# Fitting a minibinder to the strands and loops of Imm1

The surface in question is a set of β-strands, bordered by loops and a bit of helix, on the immunity protein Imm1 from Pseudonocardiaceae. It mixes aromatic rings and methionines with acidic and small polar side chains. A helical minibinder of 76 residues covers it, mainly with helix 2, helix 3 and the loop between them. Every structure and binding effect described here comes from prediction, and none has been measured.

Target sequence: MVELTAWYDQGQDDGEIVSTPDDLDRVLDVLAGREGRLLLDLHLAGDPGGPSLEVGVNSAGQLGSLNYTKGWEENWLSTSSPESPQPHEEHILYYYMMSDTEYPADCEIPLDVVRRAAHEFMRTGGERPTEPRWRALPDWMT

Starting binder: MKLTKEEILEIMDELYNKSMKDLREKKTEGELKEARKELKKRYFEYQDDFGSYPLPKRLYIFLREELNAAIRKVEQ

In silico complex, binder last:
């Protein structure tokens, strides 16, 4: 179990410290109580250049998304499908600090899976969560 | 018009180099807080131009946390 920093509001001067699983749930609940599809960035406290997990919360749909990044070469996105996603025309928007981010629509998975994955990330000290299905980023995201 | 990947990488280099220079050279709380403010201003000027490419956001957070750590050291 490691401490995380959580970044999700433009007004933050510091990342919000997440020291316990309850702290993580509180931050996730903040996003879940807001309208829209919103992103939260989780980083390791004390190692901000290490792995990160960007967590999307779409509370109205009971869905969310995950983008795991480690180093320059590991970029993984959650997917509801083991097959390749459909081409470019099925994008959805998630919002981070008042700016939109396009994701393929099939990135969304059940919110409870997203929440458990965030807890796995914290518990393992930044390993890619194992419960979600993952795909490489599509070319238009790189 | 969106930036090319090469233009994005150039902006990332600028953000990185400026912040690392500030971390080496700025020693007071006020100077470091001003560096933090300038980093934020520069990043958000380009945020929409980065599109969905994830690395500029990672770099921004890394640099913010480095500057914040430096500020905390000076405050102690």
């Amino acid at each position: 179990m490691v401490e995380l920093t959580a970044w999700y509001d433009q007004g933050q001067d510091d990342g919000e410290i997440v020291s316990t699983p309850d702290d993580l749930d509180r931050v996730l609940d903040v996003l879940a109580g807001r309208e829209g599809r919103l992103l939260l960035d989780l980083h390791l406290a004390g190692d901000p250049g290490g792995p990160s997990l960007e967590v999307g919360v779409n509370s109205a749909g009971q869905l969310g998304s995950l983008n795991y990044t480690k180093g320059w070469e590991e970029n993984w996105l959650s997917t509801s499908s083991p097959e390749s996603p459909q081409p470019h025309e099925e994008h959805i928007l998630y919002y981070y600090m008042m700016s939109d981010t396009e994701y393929p629509a099939d990135c969304e998975i059940p919110l409870d899976v997203v929440r458990r994955a965030a807890h796995e990330f914290m518990r393992t000290g930044g390993e890619r969560p194992t419960e979600p299905r993952w795909r490489a980023l599509p070319d238009w995201m790189t | 018009m969106k930036l090319t990947k090469e233009e994005i990488l150039e902006i990332m280099d600028e953000l990185y180099n400026k912040s690392m220079k500030d971390l080496r050279e700025k020693k007071t709380e006020g100077e470091l807080k001003e560096a933090r403010k300038e980093l934020k201003k520069r990043y958000f000027e380009y945020q929409d131009d980065f599109g969905s490419y994830p690395l500029p956001k990672r770099l921004y957070i890394f640099l913010r946390e480095e500057l914040n750590a430096a500020i905390r050291k000076v405050e102690q």

Each mutant is built on the best design so far, the incumbent, and compared with it. Swaps always name binder residues.

## Helix 3 and the loop before it

In helix 3, binder R64 lies against target W7 and D13 and hydrogen-bonds to the backbone of that aspartate. What does R64P do? Predicted affinity is far lower, and the binder can no longer be placed reliably. Proline lacks the amide hydrogen a helix needs, so it probably distorts the helix as well as removing the arginine's contacts.

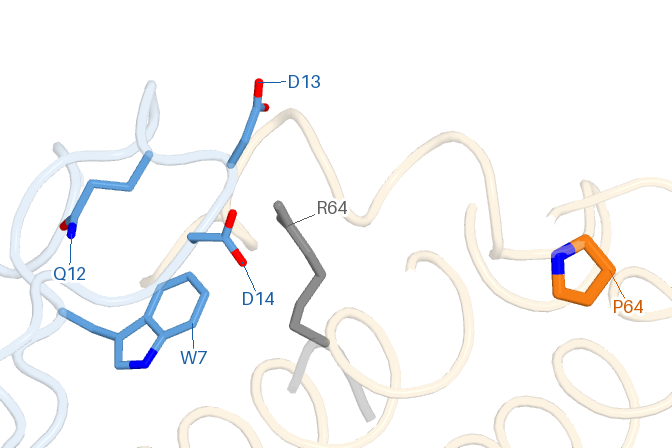
R64P is laid onto the earlier pose near target W7 and D13, with the old side chain gray, the new one orange and target residues blue. The close-ups each come from a single predicted structure, whose polar contacts are dashed; the description keeps to bonds found in a majority of the models.

Binder S52, in the loop, hydrogen-bonds to the backbone of target E102 and touches target M141. How does S52F fare? The predicted effect is negative, and the binding mode becomes uncertain. Phenylalanine has no hydroxyl and may be too bulky for this spot.

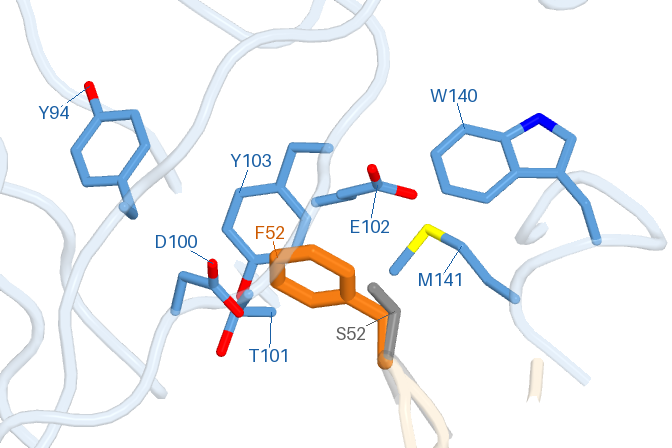
S52F is laid onto the earlier pose beside target E102, W140 and M141.

Back on helix 3, L55 touches target W72, F62 rests on target P48 and G49, and E65 hydrogen-bonds to target T5 and W7. What follows from L55Q, F62R and E65L together? A large negative effect is predicted, with no dependable model of the complex. Putting polar groups at nonpolar contacts, and the reverse, is a plausible cause, but no single swap can be blamed.

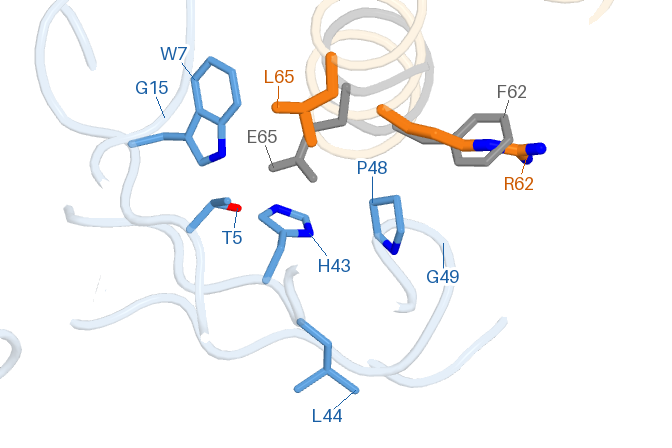
E65L and F62R are shown with target T5, W7, P48 and G49.

What about E65V alone, replacing the glutamate that bonds to target T5 and W7 and also touches target P48? Predicted affinity is lower, and the binder's placement is again unsure. Valine is short, cannot make those hydrogen bonds and suits a helix poorly, any of which could contribute.

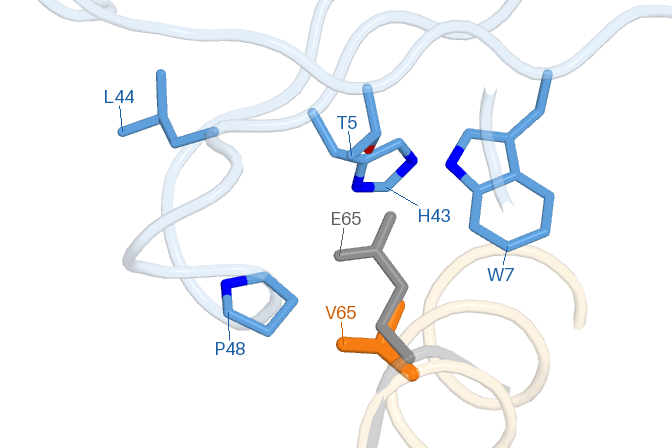
E65V is shown near target T5, W7 and P48.

Binder R58 leans on target T69. Does R58K, which keeps the charge, make a difference? Predicted affinity is higher, and this mutant becomes the incumbent. The lysine still touches target T69, reaches target W72, and hydrogen-bonds to target S52 and the backbone of target G50. Its compact amino group seems to fit among these oxygens better than arginine's broad tip.

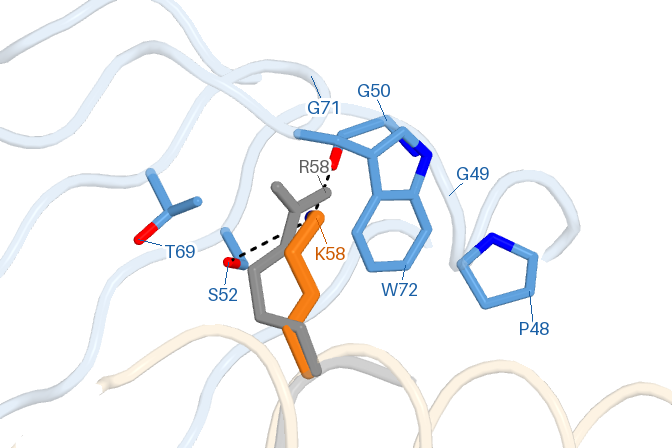
R58K is shown among target G50, S52, T69 and W72.

Binder R64 still covers target W7 and bonds to the backbone of target D13. What should we expect of R64M? The predicted effect is large and positive, so M64 joins K58 in the incumbent. Methionine gives up the hydrogen bond but lies against both target residues, and its flexible, nonpolar chain probably suits the tryptophan ring. Other changes may help too: salt bridges form from binder K40 to target D13 and from binder K57 to target D41, and binder D48 no longer sits close to the like-charged target D100.

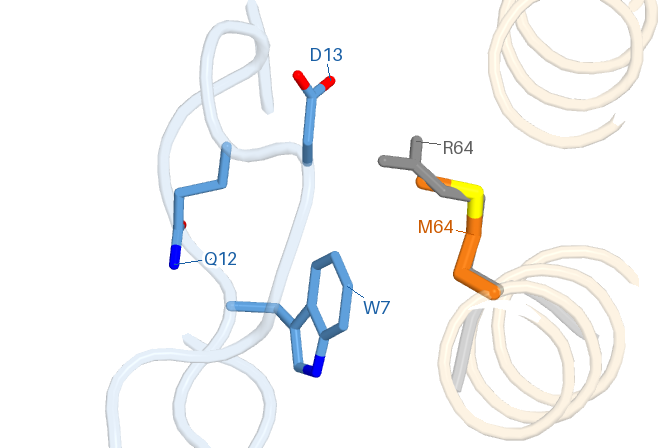
R64M is shown beside target W7, Q12 and D13.

With that methionine against target W7 and D13, where does M64N lead? Predicted affinity is much lower. Asparagine only grazes the pair, and binder K58, L59 and E65 lose contacts with target S52, W72 and T5, respectively. It appears too short and polar to cover the ring, and the seating of the whole helix may suffer.

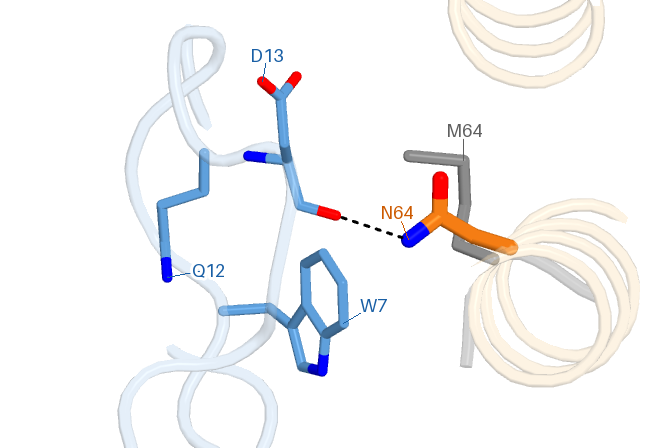
M64N is shown with target W7, Q12 and D13.

## The start of helix 3

Binder L55 sits against target W72. How does L55K compare? Predicted affinity is about the same, and the incumbent stays. The lysine forms a salt bridge with target E73 and bonds to the backbone of target W72, but the leucine's packing goes, as does the bond from binder K58 to target S52. Gains and losses seem to cancel.

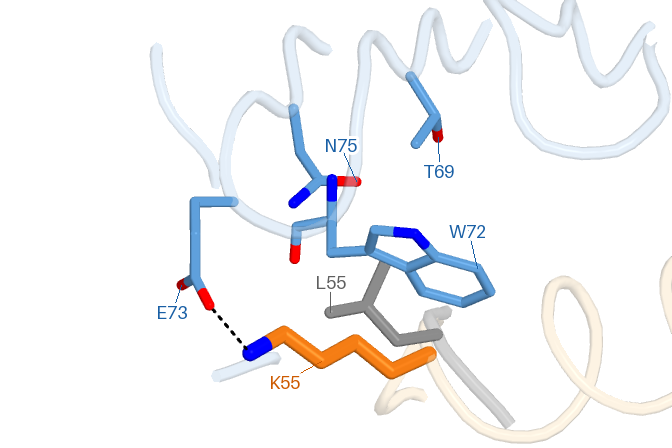
L55K is shown near target W72 and E73.

Binder K58 bonds to target G50 and S52 while touching target T69 and W72. What happens with K58M? The predicted effect is strongly negative. Of those contacts, methionine keeps only target T69, and binder L59 also comes away from target W72. The two side chains are similar in size, which suggests that lysine's charged, hydrogen-bonding tip is what counts.

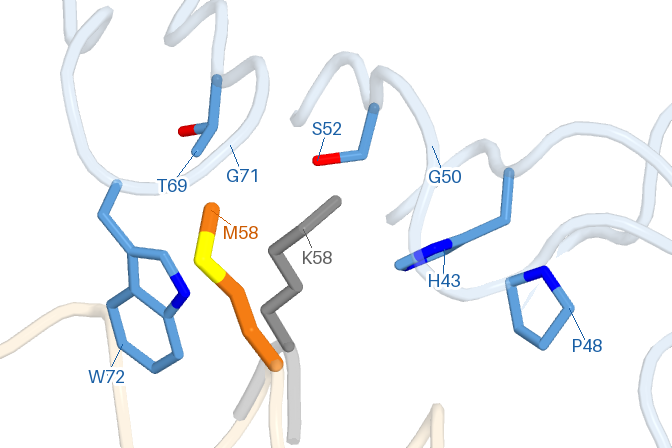
K58M is shown among target G50, S52, T69 and W72.

## Helix 2 and its neighbours

On helix 2, K40 bonds to the backbone of target Q10 and pairs with target D13. Binder S52 meets target E102 and M141, and binder L55 meets target W72. What do K40Y, S52K and L55H do together? Predicted affinity is far lower. The tyrosine holds target Q10 but loses the salt bridge, K52 finds no lasting partner, and H55 only brushes target N75, M141 and T142. Binder D48 also loses its bond to target S99. New hydrogen bonds elsewhere apparently fail to compensate, though each swap's share is unknown.

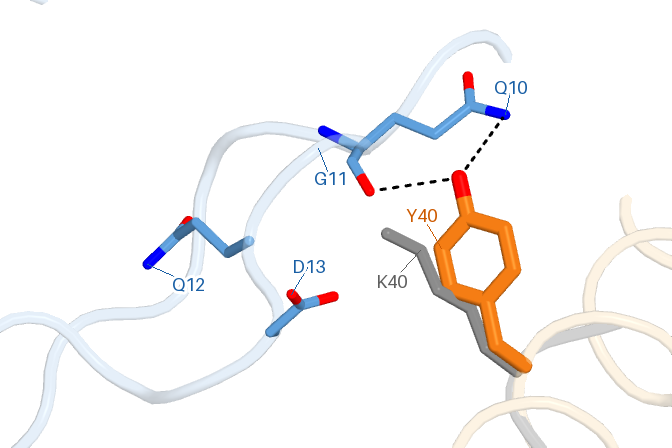
K40Y is shown beside target Q10, Q12 and D13.

Besides the hold of K40 on target Q10 and D13, binder Q47 contacts target Y96 and S99, and binder R72 pairs with target D14. How do K40L, Q47W and R72N fare? Their predicted effect is large and negative. The tryptophan settles on target M98 and S99, but L40 hardly reaches target Q12 and N72 makes no stable contact. The lost salt bridges may explain this, as may hydrogen bonds lost by binder D48 and S52.

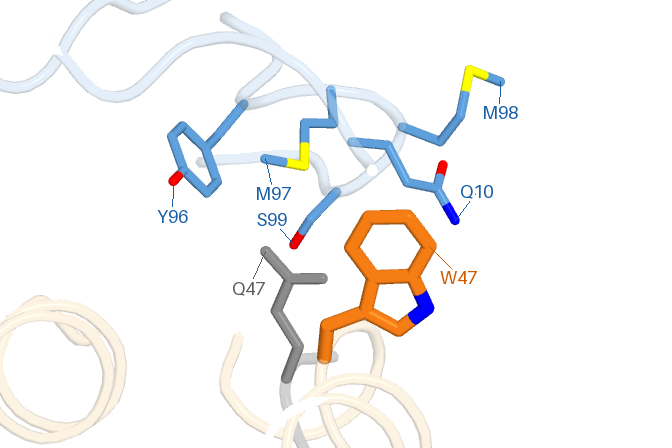
Q47W is shown with target Y96, M98 and S99.

The binder's own D13, on helix 1, has no regular partner on the target. Does D13E matter? Predicted affinity is essentially unchanged, and the swap is not kept. Glutamate finds no partner either, as one might expect when the same charge sits away from the interface.

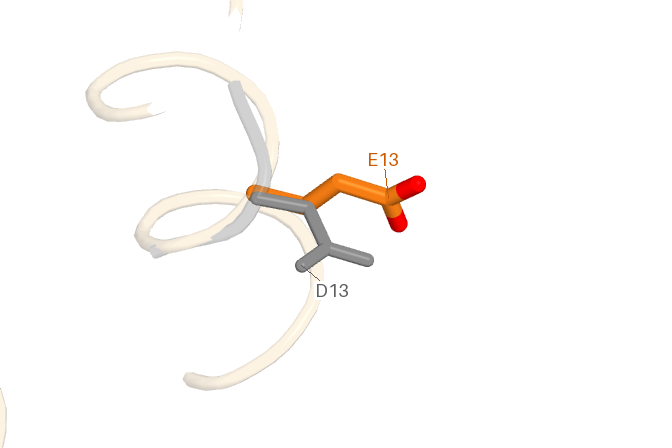
Binder swap D13E is shown, with no target residue near enough to draw.

## Along the face of helix 3

Binder K57 pairs with target D41 and E54 and touches target Y96. Binder F62 covers target P48 and G49, and binder M64 covers target W7 and D13. What comes of K57M, F62R and M64H? Predicted affinity is much lower, and no trustworthy complex emerges. The mutant removes a paired charge and makes nonpolar positions polar, and these effects cannot be separated. F62R has appeared in two poor combinations, which makes it a suspect but proves nothing.

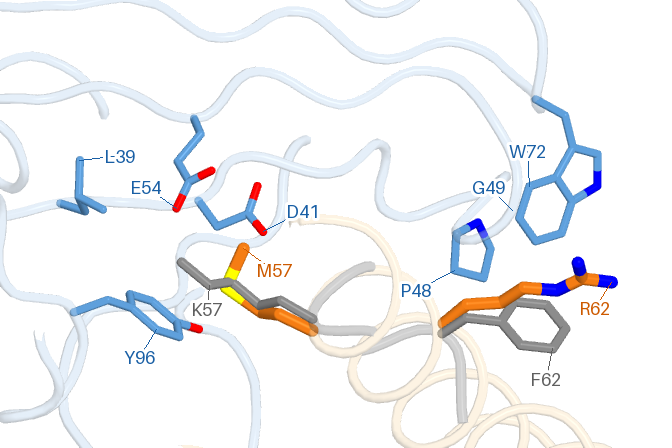
K57M and F62R are shown with target D41, E54, Y96, P48 and G49.

What if F62L alone replaces the ring on target P48 and G49? The predicted effect is about neutral, so the incumbent keeps F62. Leucine touches target P48 and W72, suggesting that a nonpolar side chain can serve here without being aromatic.

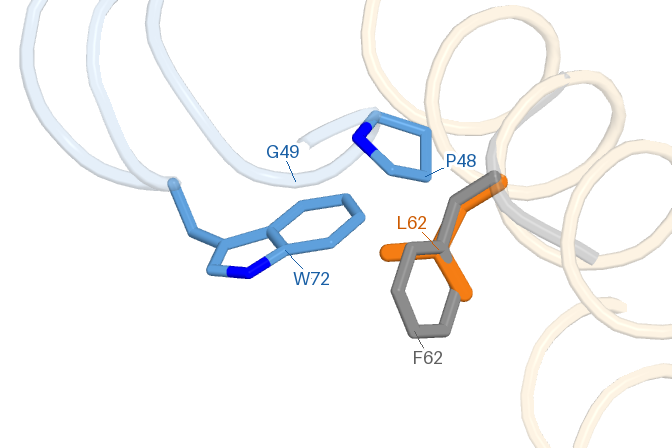
F62L is shown against target P48, G49 and W72.

Take binder L55 on target W72, F62 on target P48 and G49, and R72 paired with target D14. What is the sum of L55K, F62Y and R72K? Predicted affinity stays about level, and the incumbent stands. K55 pairs with target E73, the tyrosine keeps the ring's contacts and adds target W72, and K72 preserves the salt bridge. The swaps at 62 and 72 retain the old chemistry, which probably explains the tolerance.

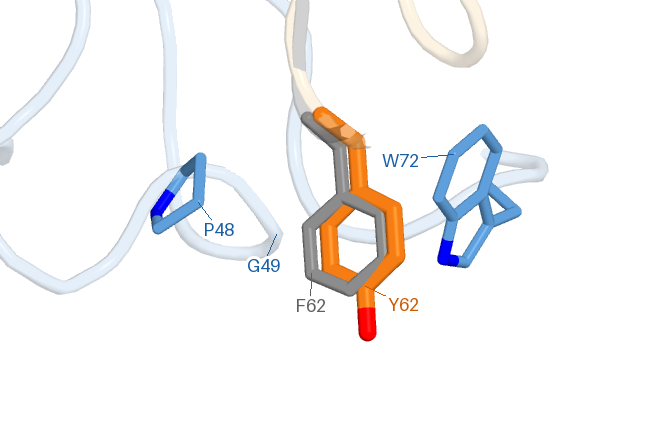
F62Y is shown beside target P48, G49 and W72.

## Around the target's C-terminus

Binder Y53 rests on target T142 and L55 on target W72, while binder Y60 has no consistent contact. How do Y53N, L55K and Y60F turn out? Predicted affinity is higher, and all three enter the incumbent. N53 skims target M141 and T142, K55 pairs with target E73, and F60 lightly meets target M97. On helix 2, F44 and Q47 gain contacts with target M98 and K40 with target Q12, while on helix 3, K57 loses its bridge to target D41 and K58 its bond to target S52. L55K alone was neutral, so the gain presumably involves the other swaps, perhaps by reseating helix 2. Their own faint contacts do not explain it.

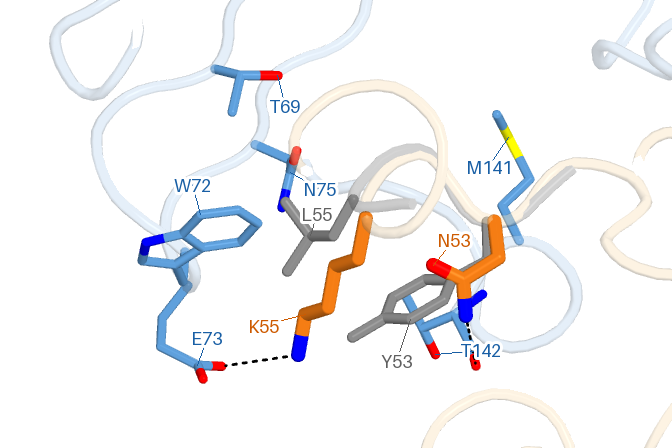
L55K and Y53N are shown with target W72, E73, M141 and T142.

On helix 1, binder K5 just reaches target T142. What does K5A change? Predicted affinity hardly moves, and the lysine stays. Alanine makes a similarly marginal contact, so this side chain probably contributes little.

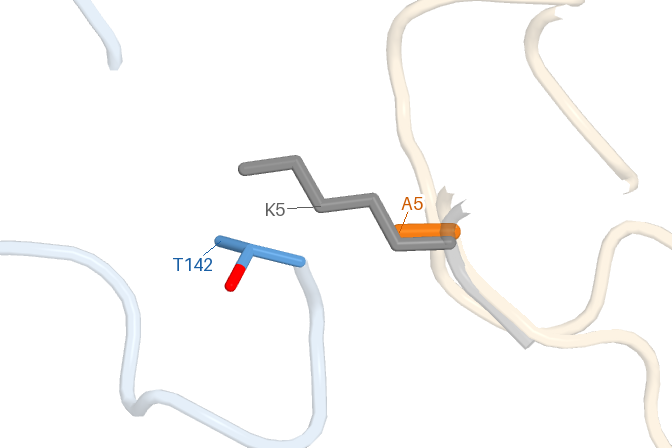
K5A is shown near target T142.

## What the Imm1 surface asks of a binder

The best design carries Y53N, L55K, R58K, Y60F and R64M. Its predicted affinity is far higher than the starting binder's, and its interface is modelled with confidence.

Best design: MKLTKEEILEIMDELYNKSMKDLREKKTEGELKEARKELKKRYFEYQDDFGSNPKPKKLFIFLMEELNAAIRKVEQ

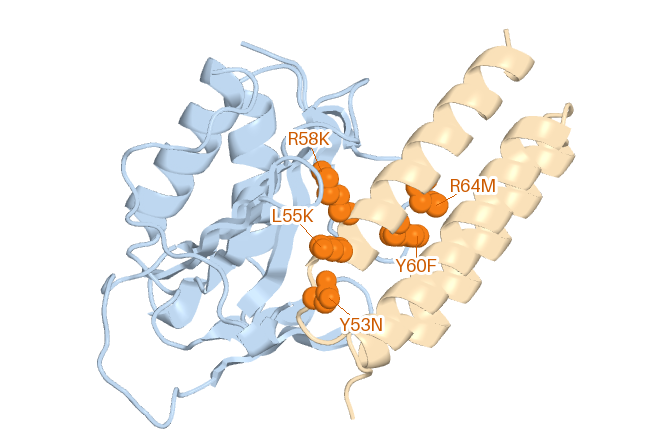
The whole final complex is shown with the target pale blue, the binder pale orange and side chains that differ from the start as orange spheres.

The predictions favor an interface carried by helix 3, with the clearest evidence at binder positions 64 and 58. Position 64 does best with a long, nonpolar methionine against target W7. Position 58 does best with lysine, whose bond to the backbone of target G50 persists while its bond to target S52 appears dispensable. The predictions also favor keeping glutamate at 65 for target T5 and W7, a small serine at binder 52, and a largely nonpolar side chain at 62 over target P48. Position 55 accepts leucine or lysine.

Positive charges at binder 40, 57 and 72, facing target D13, E54 and D14, look worth keeping, although they were changed only in combinations. The same caution applies to the benefit of binder N53 and F60. The predictions count against proline or a short polar residue at 64, an uncharged methionine at 58, valine at 65 and a bulky ring at 52.